# Designing a minibinder against a YddF family protein from Chloracidobacterium

The site on this YddF family protein poses a mixed chemical problem. An exposed β-strand edge offers backbone hydrogen bonds, but the side chains around it range from leucine, valine and tyrosine to arginine and glutamate. A binder has to pair with that edge and cover the nonpolar surface without stranding nearby charges.

The target sequence, possibly one domain of the protein: MSNPADDPVQELGHSLHETPHQPAGLTTPSNRPSGRLLFLNASILTAYGVYRYEPVTPEAARQLIARFRQAGRTLYSAVGHRATAALMTRLLGIEVPFNRVTVEHLAGESAIVLRLNQRPPEGVVLSIADIEAIGYELGLVTRLE

The starting 63-residue minibinder: LRRIRKFGRYKEREEVDENGNIIDVYEFIDDRGREIFVIKPKVDDPEERRRQLRDILRLLERL

Computed backbone of the complex, before any changes:
Amino acid sequence: MSNPADDPVQELGHSLHETPHQPAGLTTPSNRPSGRLLFLNASILTAYGVYRYEPVTPEAARQLIARFRQAGRTLYSAVGHRATAALMTRLLGIEVPFNRVTVEHLAGESAIVLRLNQRPPEGVVLSIADIEAIGYELGLVTRLE
Amino acid sequence: LRRIRKFGRYKEREEVDENGNIIDVYEFIDDRGREIFVIKPKVDDPEERRRQLRDILRLLERL
């Protein structure tokens, strides 16, 4: 299964410089699906729209990630908090890099987020230990429209 | 979202987005317990807000 993205962390949607590997004569799952799986803080969304949030287990999130990888779809992190990125990396078993950027959450796309059980104090940068003490849940946010 | 329509309950709040804009957030719970967020620009005119709410409720019936 080809990875559509190369090293630049901001590449979106598809890897246009990689050719999918297709054996001759097979009917394909070789279509390159649009749409990304995002990794975000569970903070204010950047676009108007309709979003659905549901809690997910780390296992369910890992299975979703595996499905995106098998389908050759892009995984993209815009997690702008280092402890959150590190904790998500541990929970999901893949690298979720710190990447403090604004990203547009497009209709039809899903994001794996880490939502704290309590609102943290303003201006405080939380450690992993702080996040674990506060409590958190992984969630899946899908933009419906 | 039949459970939301059956219960007729929602919450609304103002938030500030990443760019400092004031937004309205409408929160609903669907029949499977999942949260639905509808994010719209803040509307000050009461009649426009009522129209917006009606449009949101119609949209949710389609989900």

Every structure here, and every gain, loss or tie, is computed rather than measured.

Initially, the binder's third strand pairs with target Gly49, Tyr51 and Tyr53, while its helix lies near target Val50 and Glu145. Substitutions always refer to the binder. Each candidate is built on, and compared with, the best design so far.

## 1. Asp17Glu/Arg34His/Val38Arg

Asp17Glu/Arg34His/Val38Arg gives a large predicted loss, with no reliable binding mode. In the starting design, binder Asp17 grazes target Leu45, Arg34 lies against target Arg52 and Glu54, and Val38 meets target Val50. Forcing a long, charged arginine into that valine pairing could be costly, though the other substitutions may contribute.

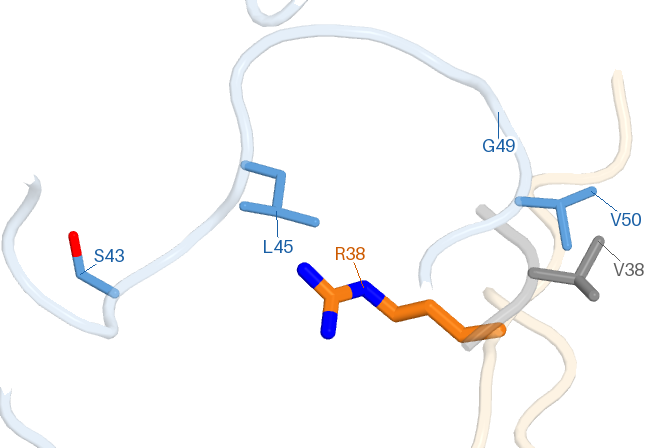
Val38Arg overlaid on the earlier pose near target Leu45, Gly49 and Val50, with the old side chain gray, the new one orange and target residues blue. Each close-up shows one of several predicted models, with close polar atoms joined by dashes; only those that persist from model to model count as bonds in the text.

## 2. Asp30Tyr/Pro41Phe

The calculation strongly disfavors Asp30Tyr/Pro41Phe and cannot place it convincingly. Binder Asp30 only skims target Arg52, whereas Pro41 rests against target Tyr48. Proline supplies both a compact nonpolar face and a constrained backbone, so a bulky phenylalanine may be a poor replacement.

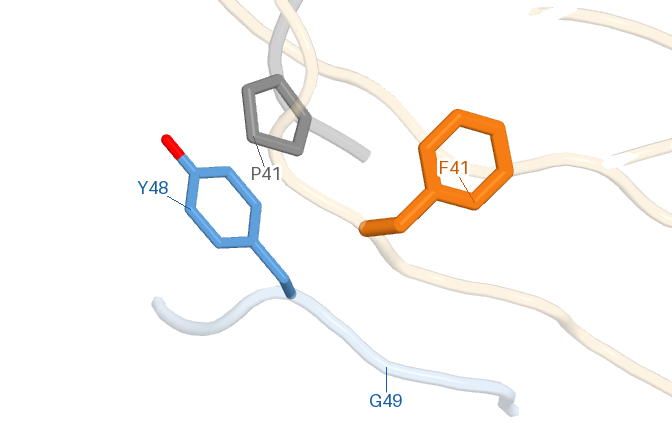
Pro41Phe overlaid on the earlier pose beside target Tyr48 and Gly49.

## 3. Lys6Arg/Leu59Ile

Lys6Arg/Leu59Ile is a better predicted binder and becomes the best design so far. Neither residue at binder position 6 consistently reaches the target. On the helix, Leu59 touches target Val50 and Glu145, while Ile59 keeps only Val50. The branched isoleucine may suit that nonpolar neighbor without crowding the carboxylate, but the contacts alone do not establish why the pair helps.

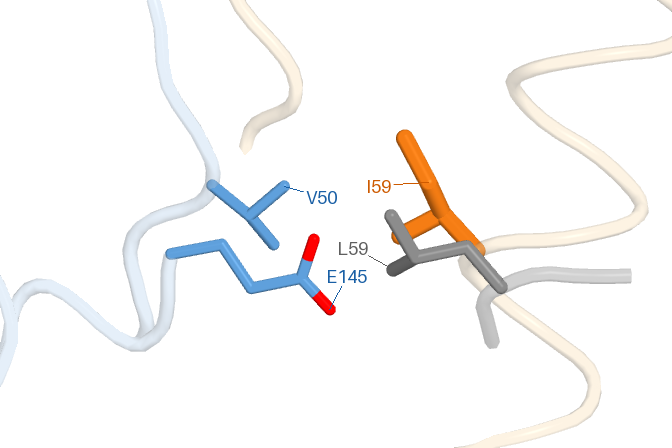
Leu59Ile with target Val50 and Glu145.

## 4. Arg3Leu/Ile36Trp

Arg3Leu/Ile36Trp underperforms in silico. Binder position 3 has no persistent target contact before or after. Trp36 keeps the isoleucine's contact with target Arg52 and also reaches target Leu144, while the binder shifts position. The added contact does not explain the loss, and either substitution could be responsible.

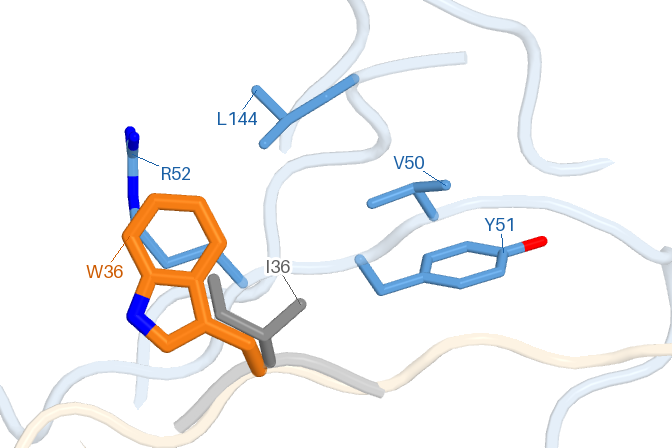
Ile36Trp among target Val50, Tyr51, Arg52 and Leu144.

## 5. Glu35Val/Arg62Lys

Glu35Val/Arg62Lys is expected to be a much weaker binder, and its placement is uncertain. Both original residues form salt bridges: binder Glu35 with target Arg115, and binder Arg62 with target Glu145. Valine cannot supply the former, and lysine keeps the positive charge but alters reach and hydrogen-bonding geometry. Disturbing both pairs plausibly explains the loss.

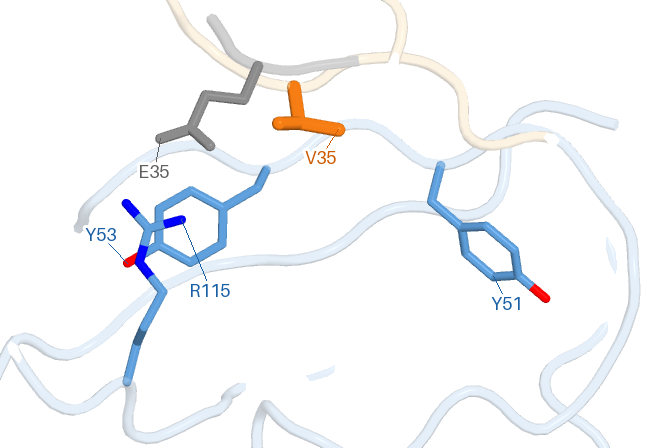
Glu35Val overlaid on the earlier pose near target Tyr51, Tyr53 and Arg115.

## 6. Val38Arg/Ile59Phe

With Val38Arg/Ile59Phe, the predicted loss is large and no dependable complex emerges. Binder Val38 and Ile59 both touch target Val50, so this candidate puts charge and bulk around the same small hydrophobic group. Arg38 now features in two heavy losses, which makes it suspect, although it is never tested alone.

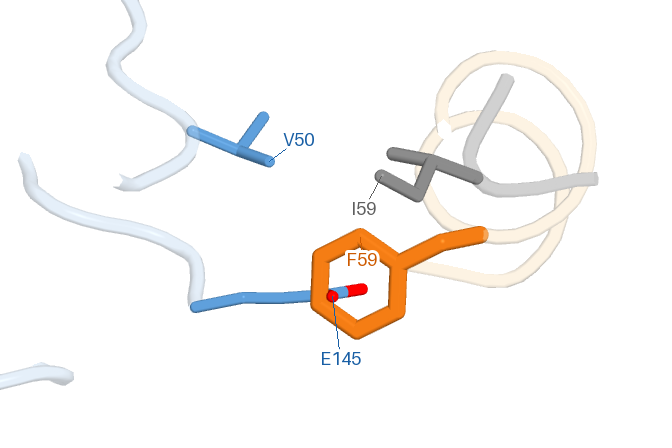
Ile59Phe overlaid on the earlier pose beside target Val50 and Glu145.

## 7. Glu15Ala/Ile36Val/Ile39Gln

Glu15Ala/Ile36Val/Ile39Gln is a far poorer predicted binder, lacking a well-defined pose. Binder Glu15 only brushes target Arg119, and Ile36 contacts target Arg52. Ile39 is more deeply involved, nestling among target Leu45, Tyr48 and Tyr51 while its backbone bonds to Gly49. A polar amide in that hydrophobic cluster seems the likeliest problem.

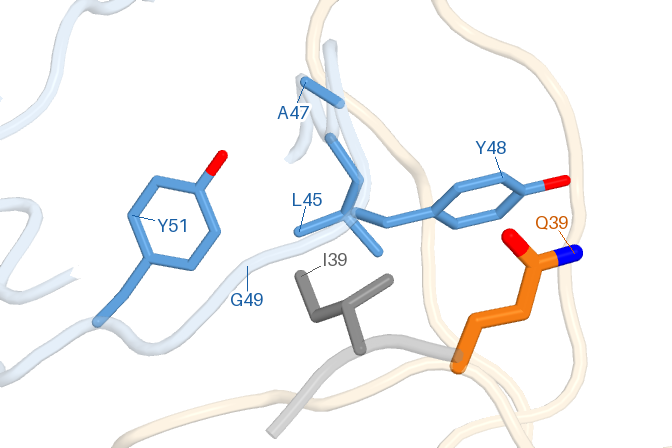
Ile39Gln overlaid on the earlier pose among target Leu45, Tyr48, Gly49 and Tyr51.

## 8. Glu18Gln/Glu27Ser/Lys40Arg

Glu18Gln/Glu27Ser/Lys40Arg is favored by the calculation, and all three substitutions carry forward. In the binder's loop, Glu18 only grazes target Ile44, Thr46 and Thr102. Gln18 settles against them, makes a main-chain hydrogen bond with target Leu45, and bonds to the backbones of target Thr46 and Val103. Unlike a carboxylate, an amide can donate hydrogen bonds as well as accept them, which probably suits these loops.

Binder position 27 stays off the interface and Arg40 remains marginal. Elsewhere, binder Asp17 gains contact with target Leu45, and Phe37 with target Tyr51 and Val141, while Glu35 loses its packing against target Tyr53. Gln18 is the most visible explanation, though it is not isolated.

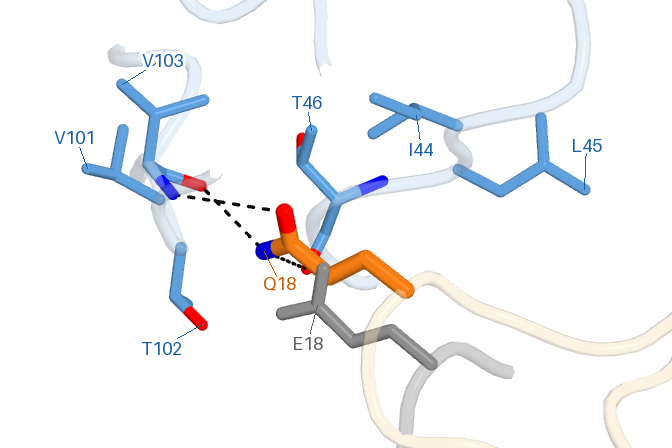
Glu18Gln with target Ile44, Leu45, Thr46, Thr102 and Val103.

## 9. Ile29Tyr/Ile36Trp

Ile29Tyr/Ile36Trp brings a predicted gain, making it the best design so far. Binder position 29 makes no lasting target contact. Trp36 again extends from target Arg52 to Leu144, and binder Glu35 regains its packing against target Tyr53. A broad indole can lie against both arginine and leucine. However, the same substitution accompanies a loss in candidate 4, so any benefit may depend on the surrounding sequence, or the gain may come from Tyr29.

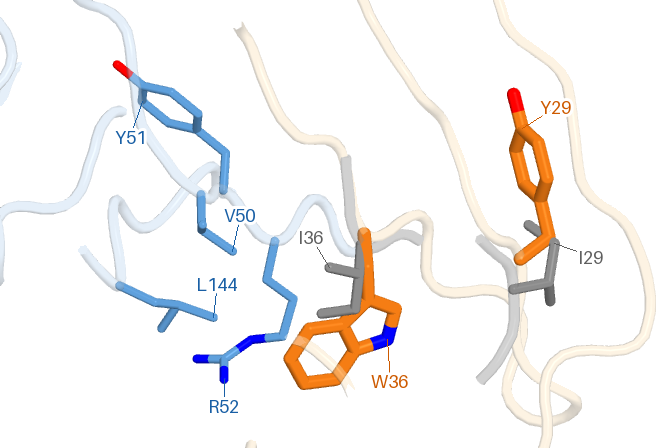
Ile36Trp and Ile29Tyr, with target Val50, Tyr51, Arg52 and Leu144.

## 10. Val16Ile/Glu35Asn

Val16Ile/Glu35Asn is expected to bind more weakly. Binder Asn35 preserves the backbone bond and packing with target Tyr53, but the salt bridge to target Arg115 becomes an ordinary hydrogen bond. Position 16 loses its faint touch on target Leu45, and the pose moves. A shorter, neutral amide is probably an incomplete substitute for glutamate here.

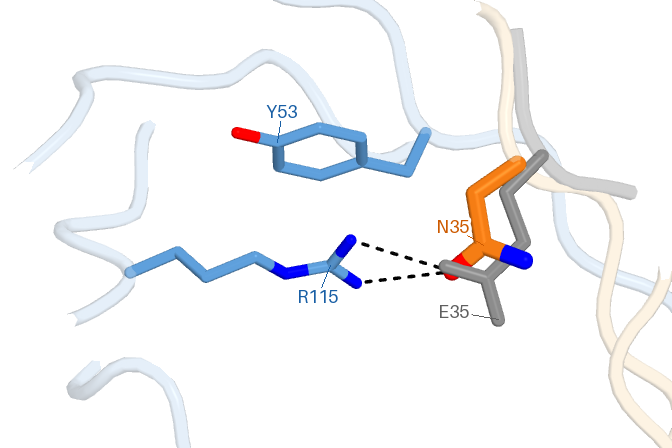
Glu35Asn beside target Tyr53 and Arg115.

## 11. Phe37Val/Ile39His

The calculation disfavors Phe37Val/Ile39His. Both binder positions keep their strand-pairing bonds, but Val37 lacks the phenylalanine's side-chain contacts with target Tyr51 and Val141. His39 retains the isoleucine's neighbors and adds a hydrogen bond to the backbone of target Ala47. The binder also shifts, and binder Arg34 comes against target Arg52. The extra bond apparently cannot offset reduced hydrophobic coverage.

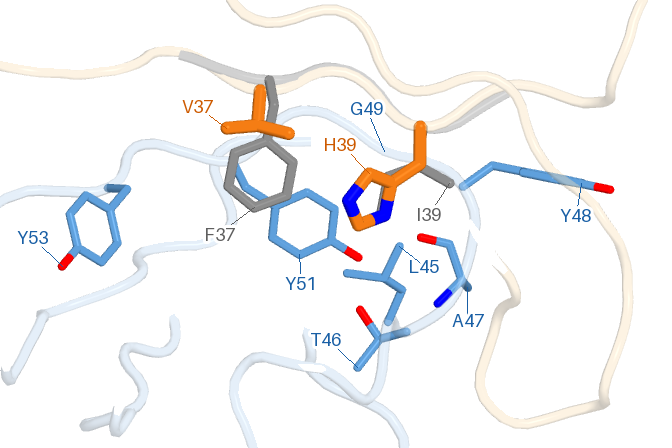
Ile39His and Phe37Val near target Leu45, Ala47, Tyr48, Tyr51 and Tyr53.

## 12. Arg5Ala/Glu15Ala/Ile56Gly

Arg5Ala/Glu15Ala/Ile56Gly results in a predicted loss. In the best design so far, binder Glu15 lies against target Leu45 and forms a salt bridge with target Arg119. Alanine gives up the bridge and hardly reaches the leucine. Positions 5 and 56 have no regular target contacts, but glycine could also destabilize the binder's helix.

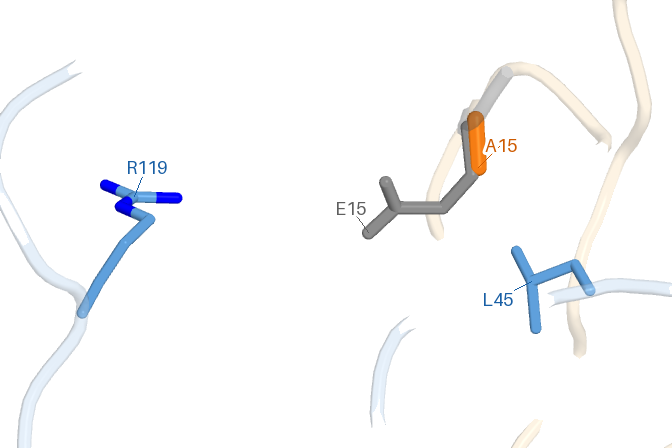
Glu15Ala with target Leu45 and Arg119.

## 13. Arg9Lys/Trp36Asp

Arg9Lys/Trp36Asp performs about equally in silico, so the best design so far stands. Binder position 9 stays clear of the target. Asp36 trades the tryptophan's packing against target Arg52 and Leu144 for a salt bridge with Arg52, while binder Glu35 loses its packing against target Tyr53. Charge pairing seems roughly to compensate, suggesting that this arginine accepts either an aromatic or an acidic partner.

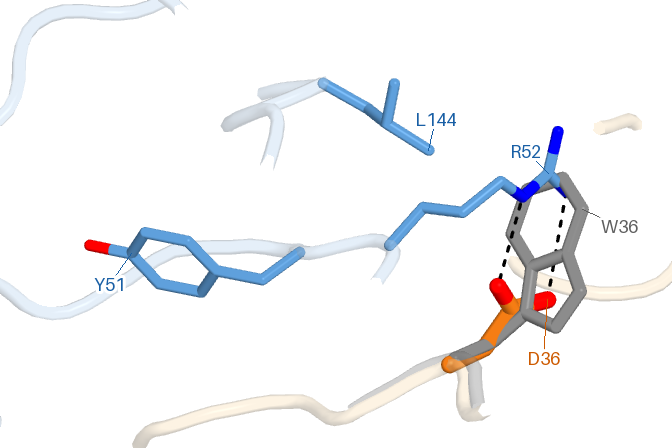
Trp36Asp near target Tyr51, Arg52 and Leu144.

## 14. Asn19Gln/Arg34Lys

Asn19Gln/Arg34Lys is a poorer predicted binder. Binder position 19 skims target Thr102 either way. Lys34 keeps the contact with target Glu54, adds a salt bridge to it, and no longer holds a positive charge close to target Arg52. These changes look helpful, so the contacts do not account for the result.

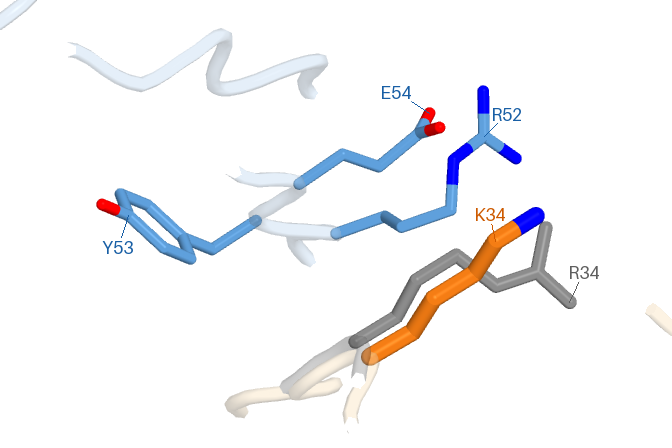
Arg34Lys beside target Arg52, Tyr53 and Glu54.

## 15. Val25Ala/Gly33Ala

Val25Ala/Gly33Ala underperforms badly in silico, leaving no credible docked arrangement. Binder Val25 and Gly33 only lightly touch target Leu45 and Pro55, respectively. The cause may therefore lie within the binder: Gly33, at the start of the pairing strand, may need a conformation that alanine resists, and Val25 may support the sheet.

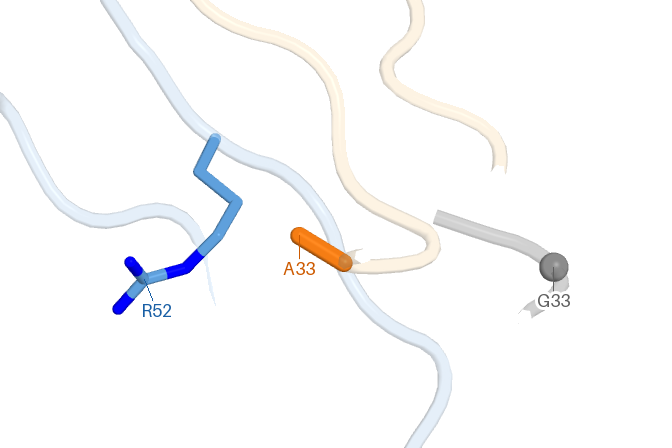
Gly33Ala overlaid on the earlier pose near target Arg52.

## 16. Ile23Tyr/Leu60Gln

For Ile23Tyr/Leu60Gln, the calculation gives a loss. Binder Ile23 sits against target Leu45, whereas Tyr23 only brushes target Ile44, Leu45 and Tyr48. Gln60 drops a faint contact with target Val50. Binder Glu15 and Asp17 also lose their packing on Leu45, and Gln18 its backbone bond there. New contacts from Gln18 to target Thr102 and Trp36 to target Val50 apparently cannot compensate. The larger ring may be prying this region loose.

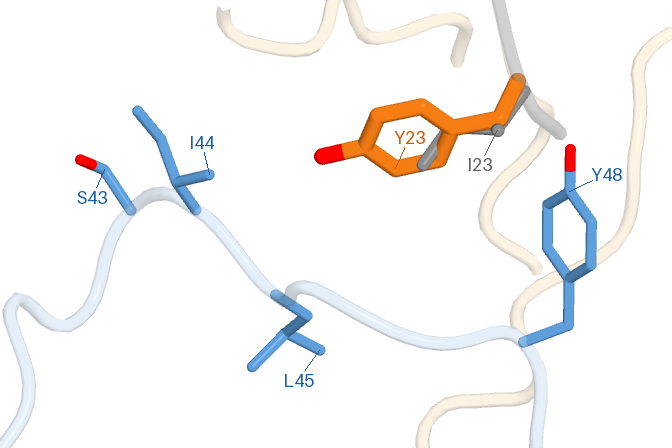
Ile23Tyr near target Ile44, Leu45 and Tyr48.

## 17. Glu35Asn/Arg40Lys/Leu63Pro

Glu35Asn/Arg40Lys/Leu63Pro is strongly disfavored by the calculation. Binder Asn35 still pairs with target Tyr53 but now makes no bond to target Arg115. Pro63 abandons the leucine's contact with target Leu144, and position 40 remains peripheral. Binder Glu15, Asp17 and Gln18 again lose interactions with target Leu45. Binder Arg34 and Ile59 pick up target Arg52 and Glu145, respectively, but losses across the interface probably outweigh this.

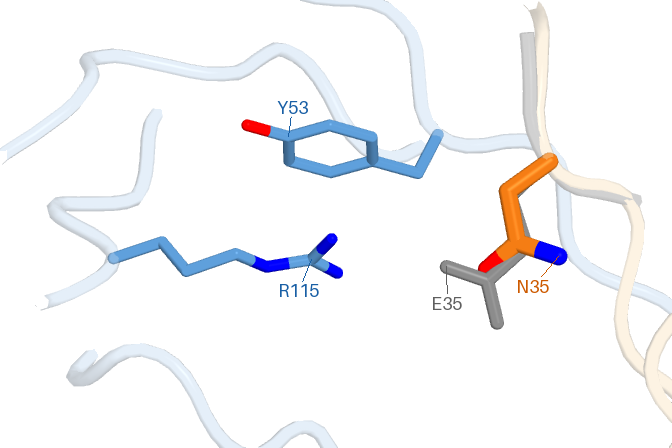
Glu35Asn with target Tyr53 and Arg115.

## 18. Gln18Met/Glu35Met

Gln18Met/Glu35Met is expected to be a far weaker binder. Binder Met18 retains only a contact with target Thr46, losing the glutamine's hydrogen bonds. Met35 keeps its backbone bond to target Tyr53 but loses the packing there and the salt bridge to target Arg115. The pose shifts, and binder Glu15 and Asp17 slip off target Leu45. Methionine has comparable length to both residues, so the missing polar groups are the likely explanation.

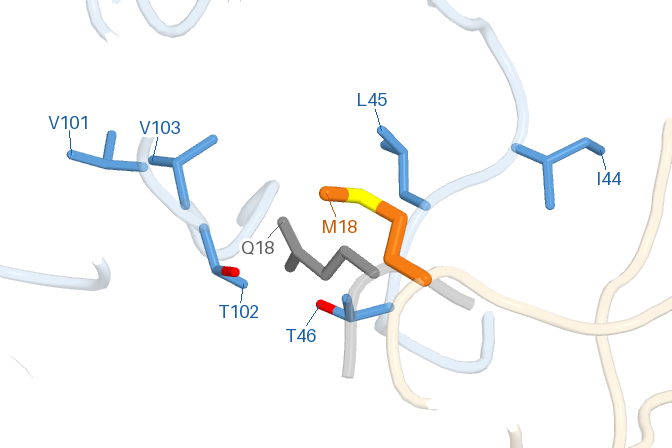
Gln18Met among target Ile44, Leu45, Thr46, Thr102 and Val103.

## The final design

Candidate 9 is the best overall, carrying Lys6Arg/Glu18Gln/Glu27Ser/Ile29Tyr/Ile36Trp/Lys40Arg/Leu59Ile. It shows a large predicted gain over the start, with a confidently modelled interface.

Its sequence: LRRIRRFGRYKEREEVDQNGNIIDVYSFYDDRGREWFVIRPKVDDPEERRRQLRDILRILERL

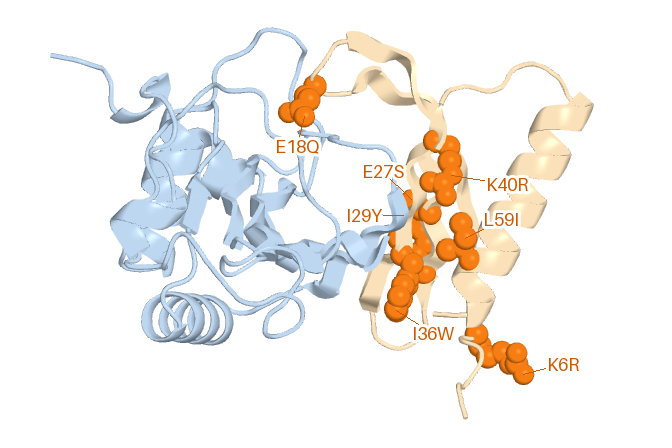
The final complex, with the target pale blue, the binder pale orange and side chains that differ from the start as orange spheres.

## What this target wants

Since every candidate combines substitutions, individual preferences are inferences. The predictions favor a strand whose positions 35, 37 and 39 pair with target Tyr53, Tyr51 and Gly49. Its side chains should supply hydrophobic coverage: aromatic Phe37 over target Tyr51 and Val141, Ile39 among target Leu45, Tyr48 and Tyr51, and compact Pro41 against Tyr48. Small aliphatic residues at binder positions 38 and 59 suit target Val50, as Ile23 suits target Leu45 and Leu63 suits target Leu144.

Among polar partners, the calculations favor binder Gln18 for the target's loop backbones, Glu35 for target Arg115, Glu15 for target Arg119 and Arg62 for target Glu145. Every candidate replacing Glu35 fares worse. Binder position 36 is more permissive, with tryptophan and aspartate comparable beside target Arg52.

The predictions argue against charge or bulk around target Val50, polar residues at binder position 39, and loosening the contacts around target Leu45. They also suggest leaving binder Val25, Gly33 and Arg34 alone, even though their interface contacts do not explain why.